Changing an antibody against a Phascolarctobacterium DUF1659 protein

The target was a DUF1659 domain-containing protein from Phascolarctobacterium.

Target sequence: MAAAKTVLSQTMSINVEDGFDGEGTAQTKAHTYSGIKKDAGADELVKAGTALGSLMENEVVNIVVTEKAEVAEGE

Starting antibody Fv, with heavy (HC) and light (LC) chains each numbered sequentially: VH: QVQLVQSGAEVKKPGASVKVSCKASGYTSNILSINWVRQAPGQGLEWIGWIDLYVDIAKYNEKFKGRVTMTRDTSISTAYMELSRLRSDDTAVYYCATRLYIGGRLHFYWGQGTLVTVSS VL: DIQMTQSPSSLSASVGDRVTITCKASQNTNRYVAWFQQKPGKAPKALIYSVSILHSGVPSRFSGSGSGTDFTLTISSLQPEDFATYYCQQHKNKRWTFGQGTKLEIK

Predicted structure:
Amino acid sequence: MAAAKTVLSQTMSINVEDGFDGEGTAQTKAHTYSGIKKDAGADELVKAGTALGSLMENEVVNIVVTEKAEVAEGE
Amino acid sequence: QVQLVQSGAEVKKPGASVKVSCKASGYTSNILSINWVRQAPGQGLEWIGWIDLYVDIAKYNEKFKGRVTMTRDTSISTAYMELSRLRSDDTAVYYCATRLYIGGRLHFYWGQGTLVTVSS
Amino acid sequence: DIQMTQSPSSLSASVGDRVTITCKASQNTNRYVAWFQQKPGKAPKALIYSVSILHSGVPSRFSGSGSGTDFTLTISSLQPEDFATYYCQQHKNKRWTFGQGTKLEIK
Repeated sequence: MAAAKTVLSQTMSINVEDGFDGEGTAQTKAHTYSGIKKDAGADELVKAGTALGSLMENEVVNIVVTEKAEVAEGE
Repeated sequence: QVQLVQSGAEVKKPGASVKVSCKASGYTSNILSINWVRQAPGQGLEWIGWIDLYVDIAKYNEKFKGRVTMTRDTSISTAYMELSRLRSDDTAVYYCATRLYIGGRLHFYWGQGTLVTVSS
Repeated sequence: DIQMTQSPSSLSASVGDRVTITCKASQNTNRYVAWFQQKPGKAPKALIYSVSILHSGVPSRFSGSGSGTDFTLTISSLQPEDFATYYCQQHKNKRWTFGQGTKLEIK
């Protein structure tokens, strides 16, 4: 019997520039959006994140999605 | 490894329009937007504007607003800049450029440039 | 828009010389300042970002500094490959402005 993964929630963080550390690595400030559609694919997430990021004053460093899922035996 | 490749040189008459393309390759998933910059012969760099690669949102330098239109086709990872009502002082090399983060560090990538010559 | 006023417009120097190029912003840039090198017929190449952070692969003879609205690019010991045009650039609020450029020529 194969294990199954069930997505419970997705959260999207748009990380924008907030300075640099002494080694030149970007520091970020997150703009976080919860309640993202559980089955949203990467293309949809990039489009949404980019659209929101385009309205922000600071440049987007990356868009990070956190997925919370339950793993259980079954189908 | 990110590479921006632009369309070839153009010769135009005053009053015409030109459309320059910029195709991205390599780690294109990290490229969120494209900036356009021009350089007249013997002159400095002048920012024209930028466009988001995934949605139809752009910002323009006010100098060019009303004459410039930026578009994109995400299916081929290509941005476009169209400049209308050309005049002789629009003769320049037109660059596309992007800034993106790799490992948290900022990188700039530039296309090779496209010479647009406007002559009567 | 933030104006970047770069000086000098041209500079003659010899291999081994130390040179400085300055840039003044018309208002606060939040340290979103970069420096570019451009050789004839080529696209600009980034040297420095965030005022003072060297891009990977850029020789350590290049350095940047600045406080307030005043920014400086320094080349500590010129090499033959450093003769080029240099531009400062600000990119606050996703809008770019370049200095007028400094042409660095061999004496």

All structures and binding effects described here came from computed predictions, not from measurements.

The first step made HC Ile57Tyr, HC Arg105Asn and LC Ser50Arg in the starting design, the initial reference. The isoleucine had grazed target Ser54, the arginine had hydrogen-bonded to the target Glu23 backbone, and the serine had rested against target Phe20. The predicted effect was strongly negative. No reliable binding arrangement emerged, so contacts could not show which change was responsible.

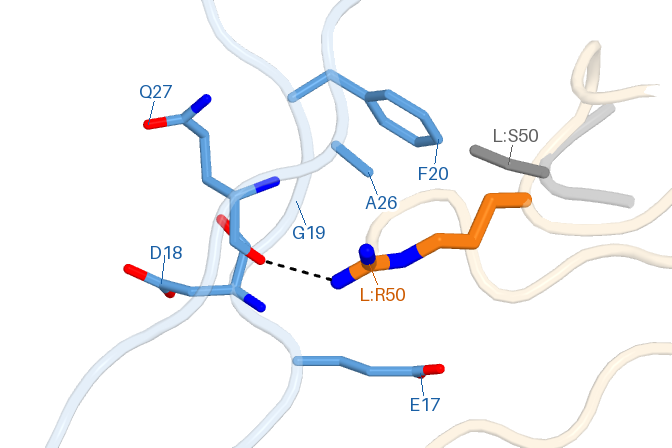
LC Ser50Arg is shown near target Glu17, Gly19 and Phe20, with the old side chain gray, the new one orange and target residues blue. These views use one predicted model apiece and draw its polar contacts as dashes; some don't hold up in repeat predictions, and the text doesn't count them.

The next step combined HC Gly103Pro, at a position without steady contact, with LC Ile53Ser and LC Lys94Arg. The isoleucine had covered target Phe20 and Gly24, while the lysine had touched target Glu59 and hydrogen-bonded to the backbone at Gly53 and Met56. Predicted binding was essentially unchanged, and the reference stayed. Serine only brushed its neighbors and arginine kept just the Glu59 contact, suggesting some tolerance at these sites.

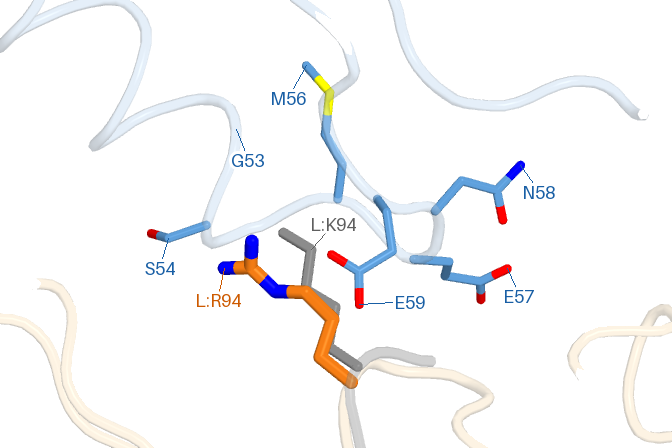
LC Lys94Arg is shown with target Gly53, Met56 and Glu59.

HC Arg99Ser, HC Tyr101Ile and LC Tyr49Arg followed. HC Arg99 had formed salt bridges with target Glu17 and Glu59. HC Tyr101 had hydrogen-bonded to target Glu17 amid Phe20, Ala26 and Val61, and LC Tyr49 had contacted target Phe20 and Gly24. The variant was predicted to bind more weakly. Serine offered only a hydrogen bond to Glu59, isoleucine kept much of the packing but not the Glu17 bond, and arginine held only the Gly24 backbone. Poorer pairing with the two glutamates probably contributed.

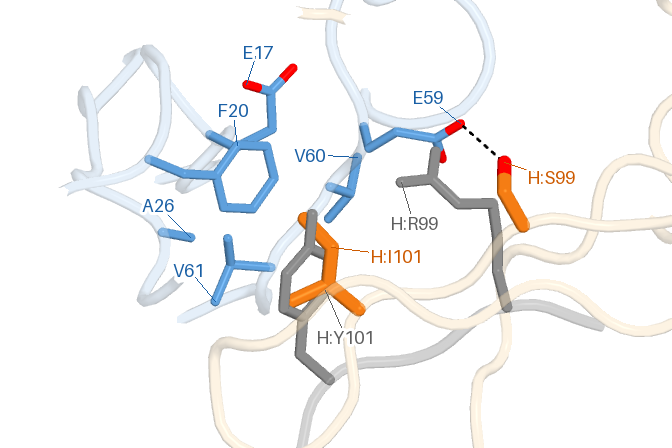
HC Tyr101Ile and HC Arg99Ser are shown with target Glu17, Phe20, Glu59 and Val61.

HC Gly104Leu was then paired with LC Asn30Lys. The glycine had shared a backbone-to-backbone hydrogen bond with target Ala26, and the asparagine had no lasting partner. The predicted effect was positive, and both changes entered the reference. Leucine preserved the bond and added packing against target Thr25, while lysine made no steady contact. Elsewhere, HC Ile31 took over target Val60 from HC Leu32. Extra nonpolar contact plausibly helped, although neither change was tested alone.

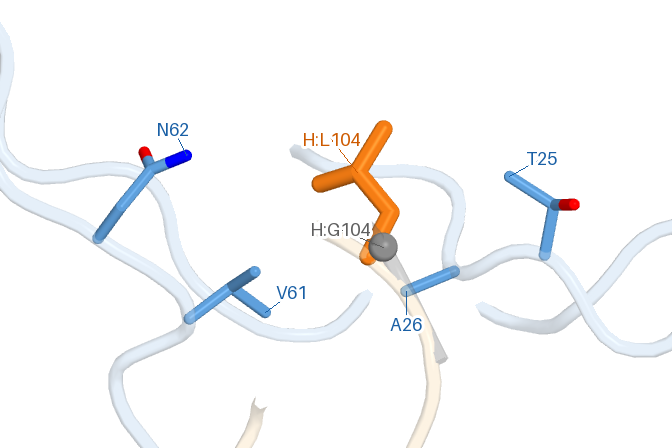
HC Gly104Leu is shown with target Thr25 and Ala26.

HC Leu106Arg and LC Asn93Ser replaced a leucine lying against target Phe20 and an asparagine just reaching target Glu57. Weaker binding was predicted. The serine had no steady partner, and the arginine traded Phe20 for salt bridges with target Glu17 and Glu59. HC Arg99 already served both acids, so a second positive charge may not have repaid the lost hydrophobic contact.

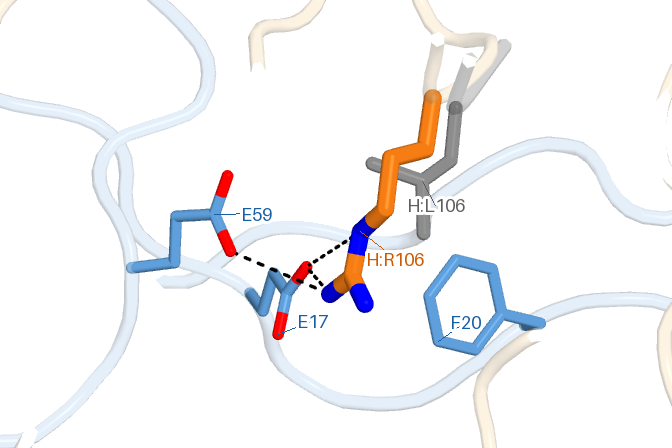
HC Leu106Arg is shown with target Glu17, Phe20 and Glu59.

Next came HC Tyr101Glu and LC Lys94Arg. The tyrosine had sat among target Glu17, Phe20, Ala26 and Val61, and the lysine had bonded to the target backbone at Gly53, Ser54 and Met56. This design was predicted to bind far more weakly and could not be placed with confidence. Since the LC change had been tolerated in an earlier combination, suspicion fell on putting a negative charge beside Glu17.

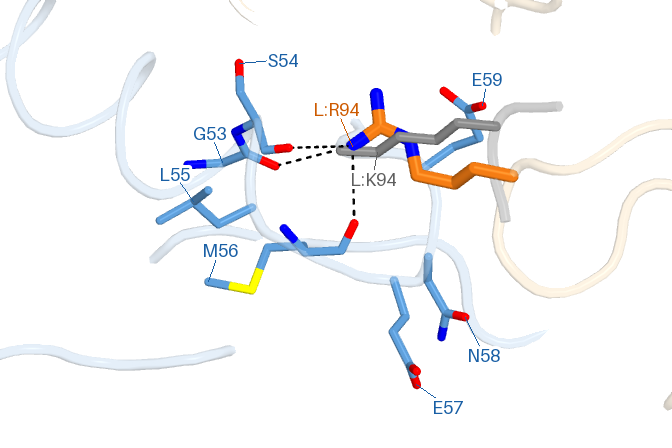
LC Lys94Arg is shown with target Gly53, Ser54, Met56 and Glu59.

HC Tyr101Gln, with HC Arg105Lys, altered the same tyrosine and the arginine that had contacted target Glu23 and Gly24. The predicted effect was sharply negative, with no dependable model of the complex. Glutamine is neutral and can hydrogen-bond, so the missing aromatic ring may have mattered, though the lysine could have shared the blame.

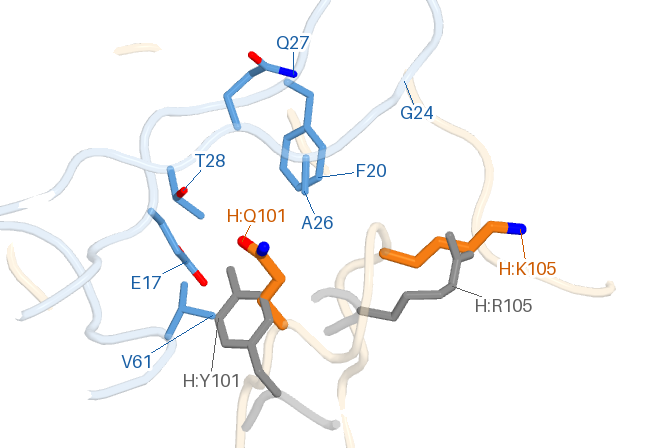
HC Tyr101Gln and HC Arg105Lys are shown with target Glu17, Phe20, Gly24 and Ala26.

HC Leu104Ser removed the leucine touching target Thr25, while LC Lys30Asn restored the original residue at a site without steady contact. The pair was predicted to bind more weakly. Serine kept the backbone bond to target Ala26 but lost Thr25, and HC Ile31 let go of target Val60 and Asn62. This supported the idea that side-chain bulk at HC position 104 added something beyond the backbone bond.

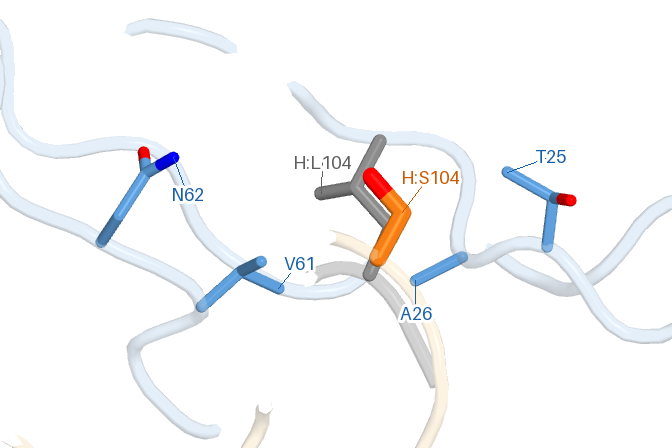
HC Leu104Ser is shown with target Thr25 and Ala26.

HC Leu104Arg and HC Arg105Tyr changed neighbors that had together contacted the target from Glu23 to Ala26. The predicted effect was negative. Yet the new arginine kept leucine's contacts and hydrogen-bonded to target Thr28, and tyrosine engaged target Gly24 and Thr25. The Glu23 bond and some LC contacts disappeared, but the contacts gave no clear explanation.

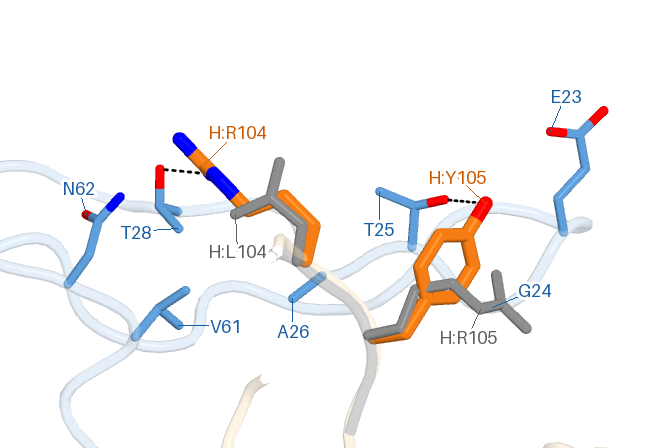
HC Leu104Arg and HC Arg105Tyr are shown with target Glu23, Gly24, Thr25 and Thr28.

HC Asp52Tyr replaced an aspartate hydrogen-bonded to target Ser54, and LC Val51Ala shortened a residue with no steady contact. The predicted effect was neutral, and neither was kept. Tyrosine lay against Thr50 and Ser54 on the target helix, perhaps exchanging a polar bond for packing of similar worth.

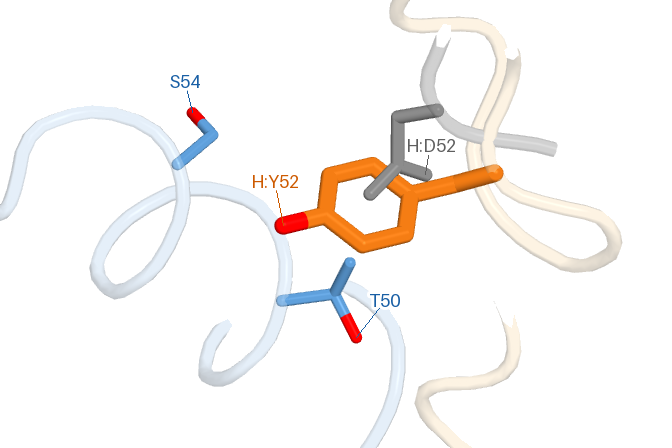
HC Asp52Tyr is shown with target Thr50 and Ser54.

The following step made HC Arg99Ile, HC Tyr101Gln and LC Tyr49Val. The arginine had paired with target Glu17 and Glu59, and both tyrosines had touched target Phe20, among other residues. Much weaker binding was predicted, with no trustworthy placement. Removing a positive charge and two rings probably left this acidic and aromatic patch poorly matched.

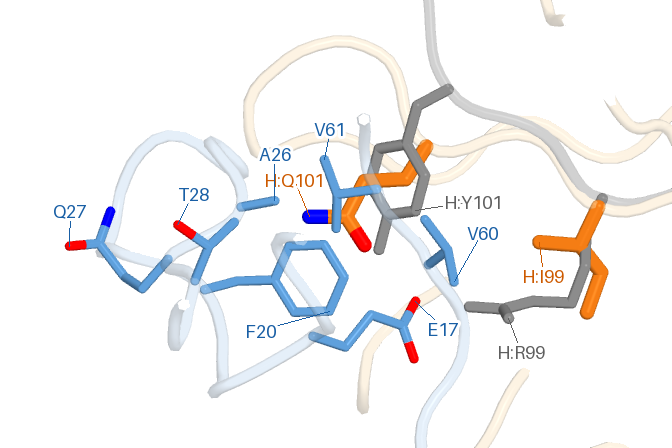
HC Tyr101Gln and HC Arg99Ile are shown near target Glu17, Phe20 and Val61, with the variant laid onto the earlier design's pose.

HC Ile31Met and LC Ser50Trp changed an isoleucine against target Val60, Asn62 and Ile63 and a serine against target Phe20. Predicted binding held about level, leaving the reference in place. Methionine kept the same partners and tryptophan added target Gly19, but other LC contacts with target Glu17 and Gly24 were lost. The gains and losses may have canceled.

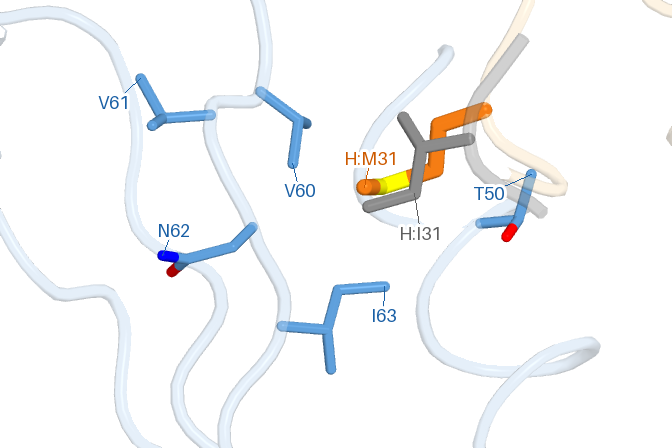
HC Ile31Met is shown with target Val60, Asn62 and Ile63.

HC Asp52Tyr returned alongside HC Ser33Lys. The aspartate had bonded to target Ser54, whereas the serine had no steady partner. This variant was predicted to bind more tightly and became the reference. Lysine formed a salt bridge with target Glu59, tyrosine leaned on target Thr50, and LC Lys30 gained a salt bridge with target Glu57. Because the tyrosine had brought no gain in its earlier pairing, the new lysine was the likelier contributor, alone or in cooperation with it.

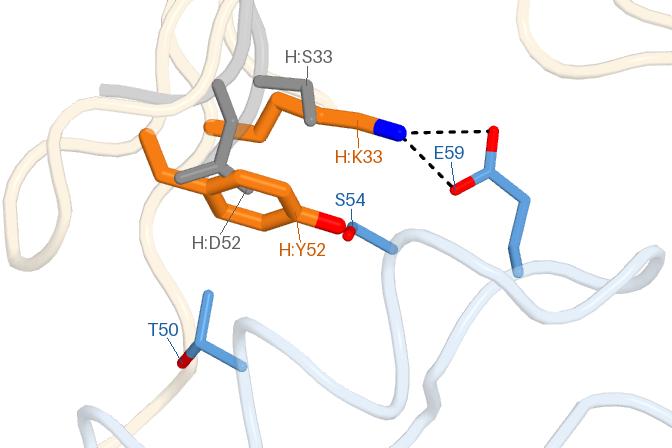
HC Asp52Tyr and HC Ser33Lys are shown with target Thr50, Ser54 and Glu59.

HC Val55Leu, HC Tyr101Lys and LC Tyr32Asp came next. The valine had touched target Thr50, HC Tyr101 had held its place by target Glu17 and Phe20, and LC Tyr32 had hydrogen-bonded to target Asn58. The predicted effect was strongly negative. Leucine reached more of the helix, but lysine retained only target Ala26 and Val61, and aspartate had no steady partner. Even a positive residue failed to engage Glu17, suggesting that tyrosine's shape mattered at HC position 101.

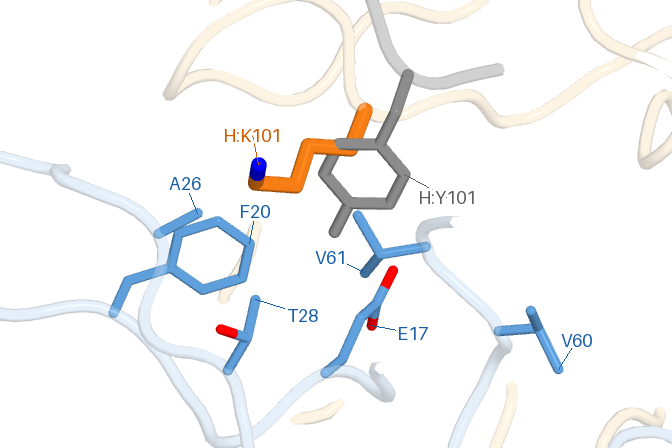
HC Tyr101Lys is shown with target Glu17, Phe20, Ala26 and Val61.

Another step combined HC Tyr54Asn, HC Arg99Gln and LC Lys94Tyr. The tyrosine had skimmed target Lys47, the arginine had paired with target Glu17, and the lysine had contacted target Gly53, Met56 and Glu59. The result was predicted to bind more weakly. Asparagine made no steady contact, glutamine hydrogen-bonded to Glu59, and the new tyrosine met target Asn58 and Glu59. Losing two positive charges beside an acidic surface was a plausible cause.

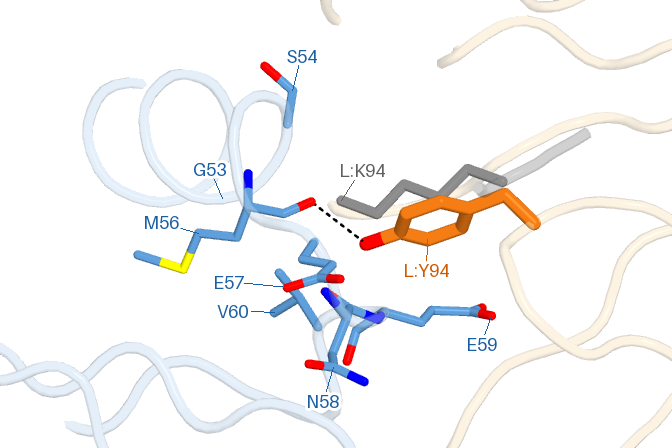
LC Lys94Tyr is shown with target Met56, Asn58 and Glu59.

HC Asn30Leu, HC Tyr54Phe and HC Phe108Tyr altered residues with no steady contact beyond the old tyrosine's light touch on target Lys47. Tighter binding was predicted, and all three joined the reference. Leucine settled against target Val46, while neither new ring made lasting contact. LC contacts also rearranged around target Asn58 and Glu59. The hydrophobic pairing with Val46 offered the simplest explanation, but it was not isolated.

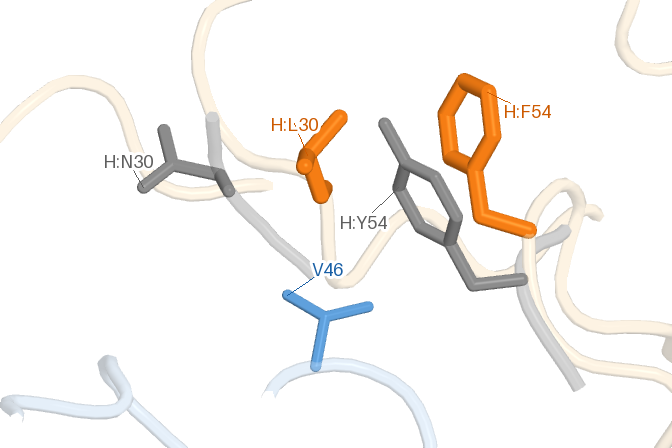
HC Asn30Leu and HC Tyr54Phe are shown with target Val46.

HC Tyr52Ser, HC Arg105Pro and LC Ile53Lys replaced the respective partners of target Thr50, of Glu23 and Gly24, and of Phe20. The predicted effect was heavily negative, and the antibody shifted on the target. Serine scarcely reached target Ser54, proline had no steady contact, and lysine lay against Gly24. Contacts with target Val46, Asn62 and Ile63 vanished too. Lost packing and proline's constraint on the loop backbone may both have contributed.

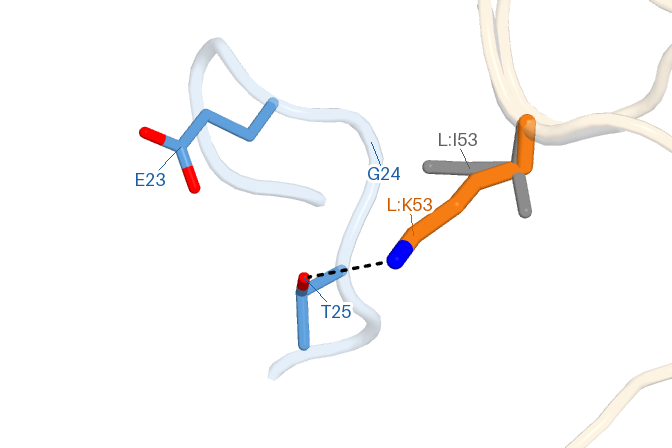
LC Ile53Lys is shown near target Glu23, Gly24 and Thr25, with the old binder laid onto the new pose.

HC Arg105Tyr was then tried with LC Tyr32His. The arginine had contacted target Glu23 and Gly24, and the LC tyrosine target Asn58 and Glu59. Predicted binding barely moved, so the reference stood. The new tyrosine covered target Gly24 and Thr25 and hydrogen-bonded to the latter, possibly offsetting histidine's faint contact with target Glu17 and Asn58.

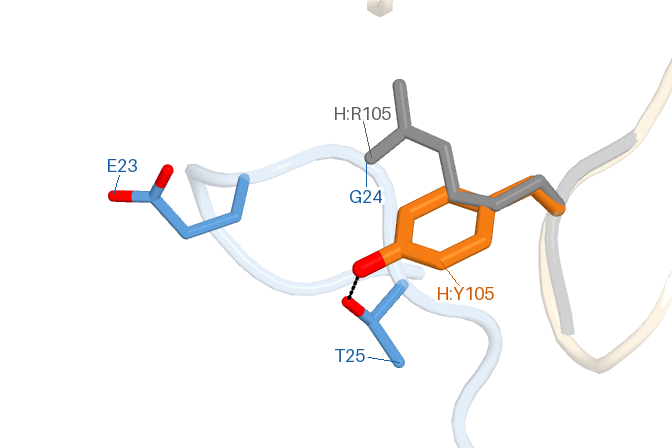
HC Arg105Tyr is shown with target Glu23, Gly24 and Thr25.

The best design therefore carried HC Asn30Leu, Ser33Lys, Asp52Tyr, Tyr54Phe, Gly104Leu and Phe108Tyr, together with LC Asn30Lys. It was predicted to bind far more tightly than the start, with a confidently modeled interface.

Final sequence: VH: QVQLVQSGAEVKKPGASVKVSCKASGYTSLILKINWVRQAPGQGLEWIGWIYLFVDIAKYNEKFKGRVTMTRDTSISTAYMELSRLRSDDTAVYYCATRLYIGLRLHYYWGQGTLVTVSS VL: DIQMTQSPSSLSASVGDRVTITCKASQNTKRYVAWFQQKPGKAPKALIYSVSILHSGVPSRFSGSGSGTDFTLTISSLQPEDFATYYCQQHKNKRWTFGQGTKLEIK

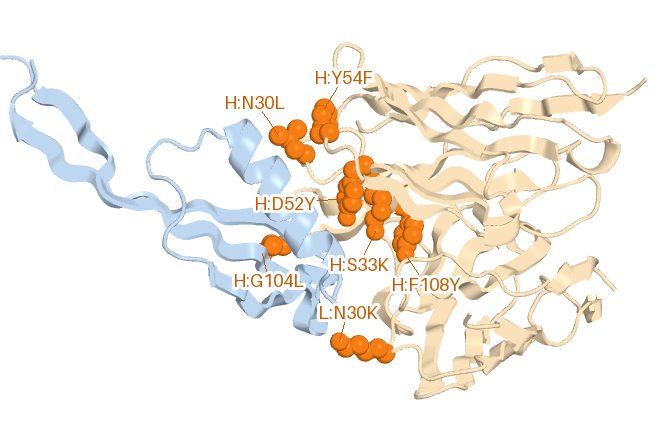
The whole final complex is shown with the target pale blue, the binder pale orange and side chains that differ from the start as orange spheres.

Overall, the predictions favored well-placed positive charges facing the target's glutamates: HC Arg99 at Glu17, HC Lys33 and LC Lys94 at Glu59, and LC Lys30 at Glu57. They favored HC Tyr101, which combined ring packing with a hydrogen bond to target Glu17; every variant replacing it fared worse, though always with other changes. The preferred designs also surrounded target Phe20 with HC Leu106, LC Tyr49 and LC Ile53, and set HC Leu104 against target Thr25 with its backbone bonded to Ala26. Nonpolar or aromatic side chains at HC positions 30, 52, 55 and 57 met the target helix, and one at HC position 31 covered target Val60 and Ile63.

The predictions argued against combinations that removed the charge of HC Arg99, put charged residues in place of the hydrophobic partners of target Phe20, or introduced proline at HC position 105. Extra salt bridges and hydrogen bonds were not enough on their own: added charge was favored where the original residue had no steady contact to lose.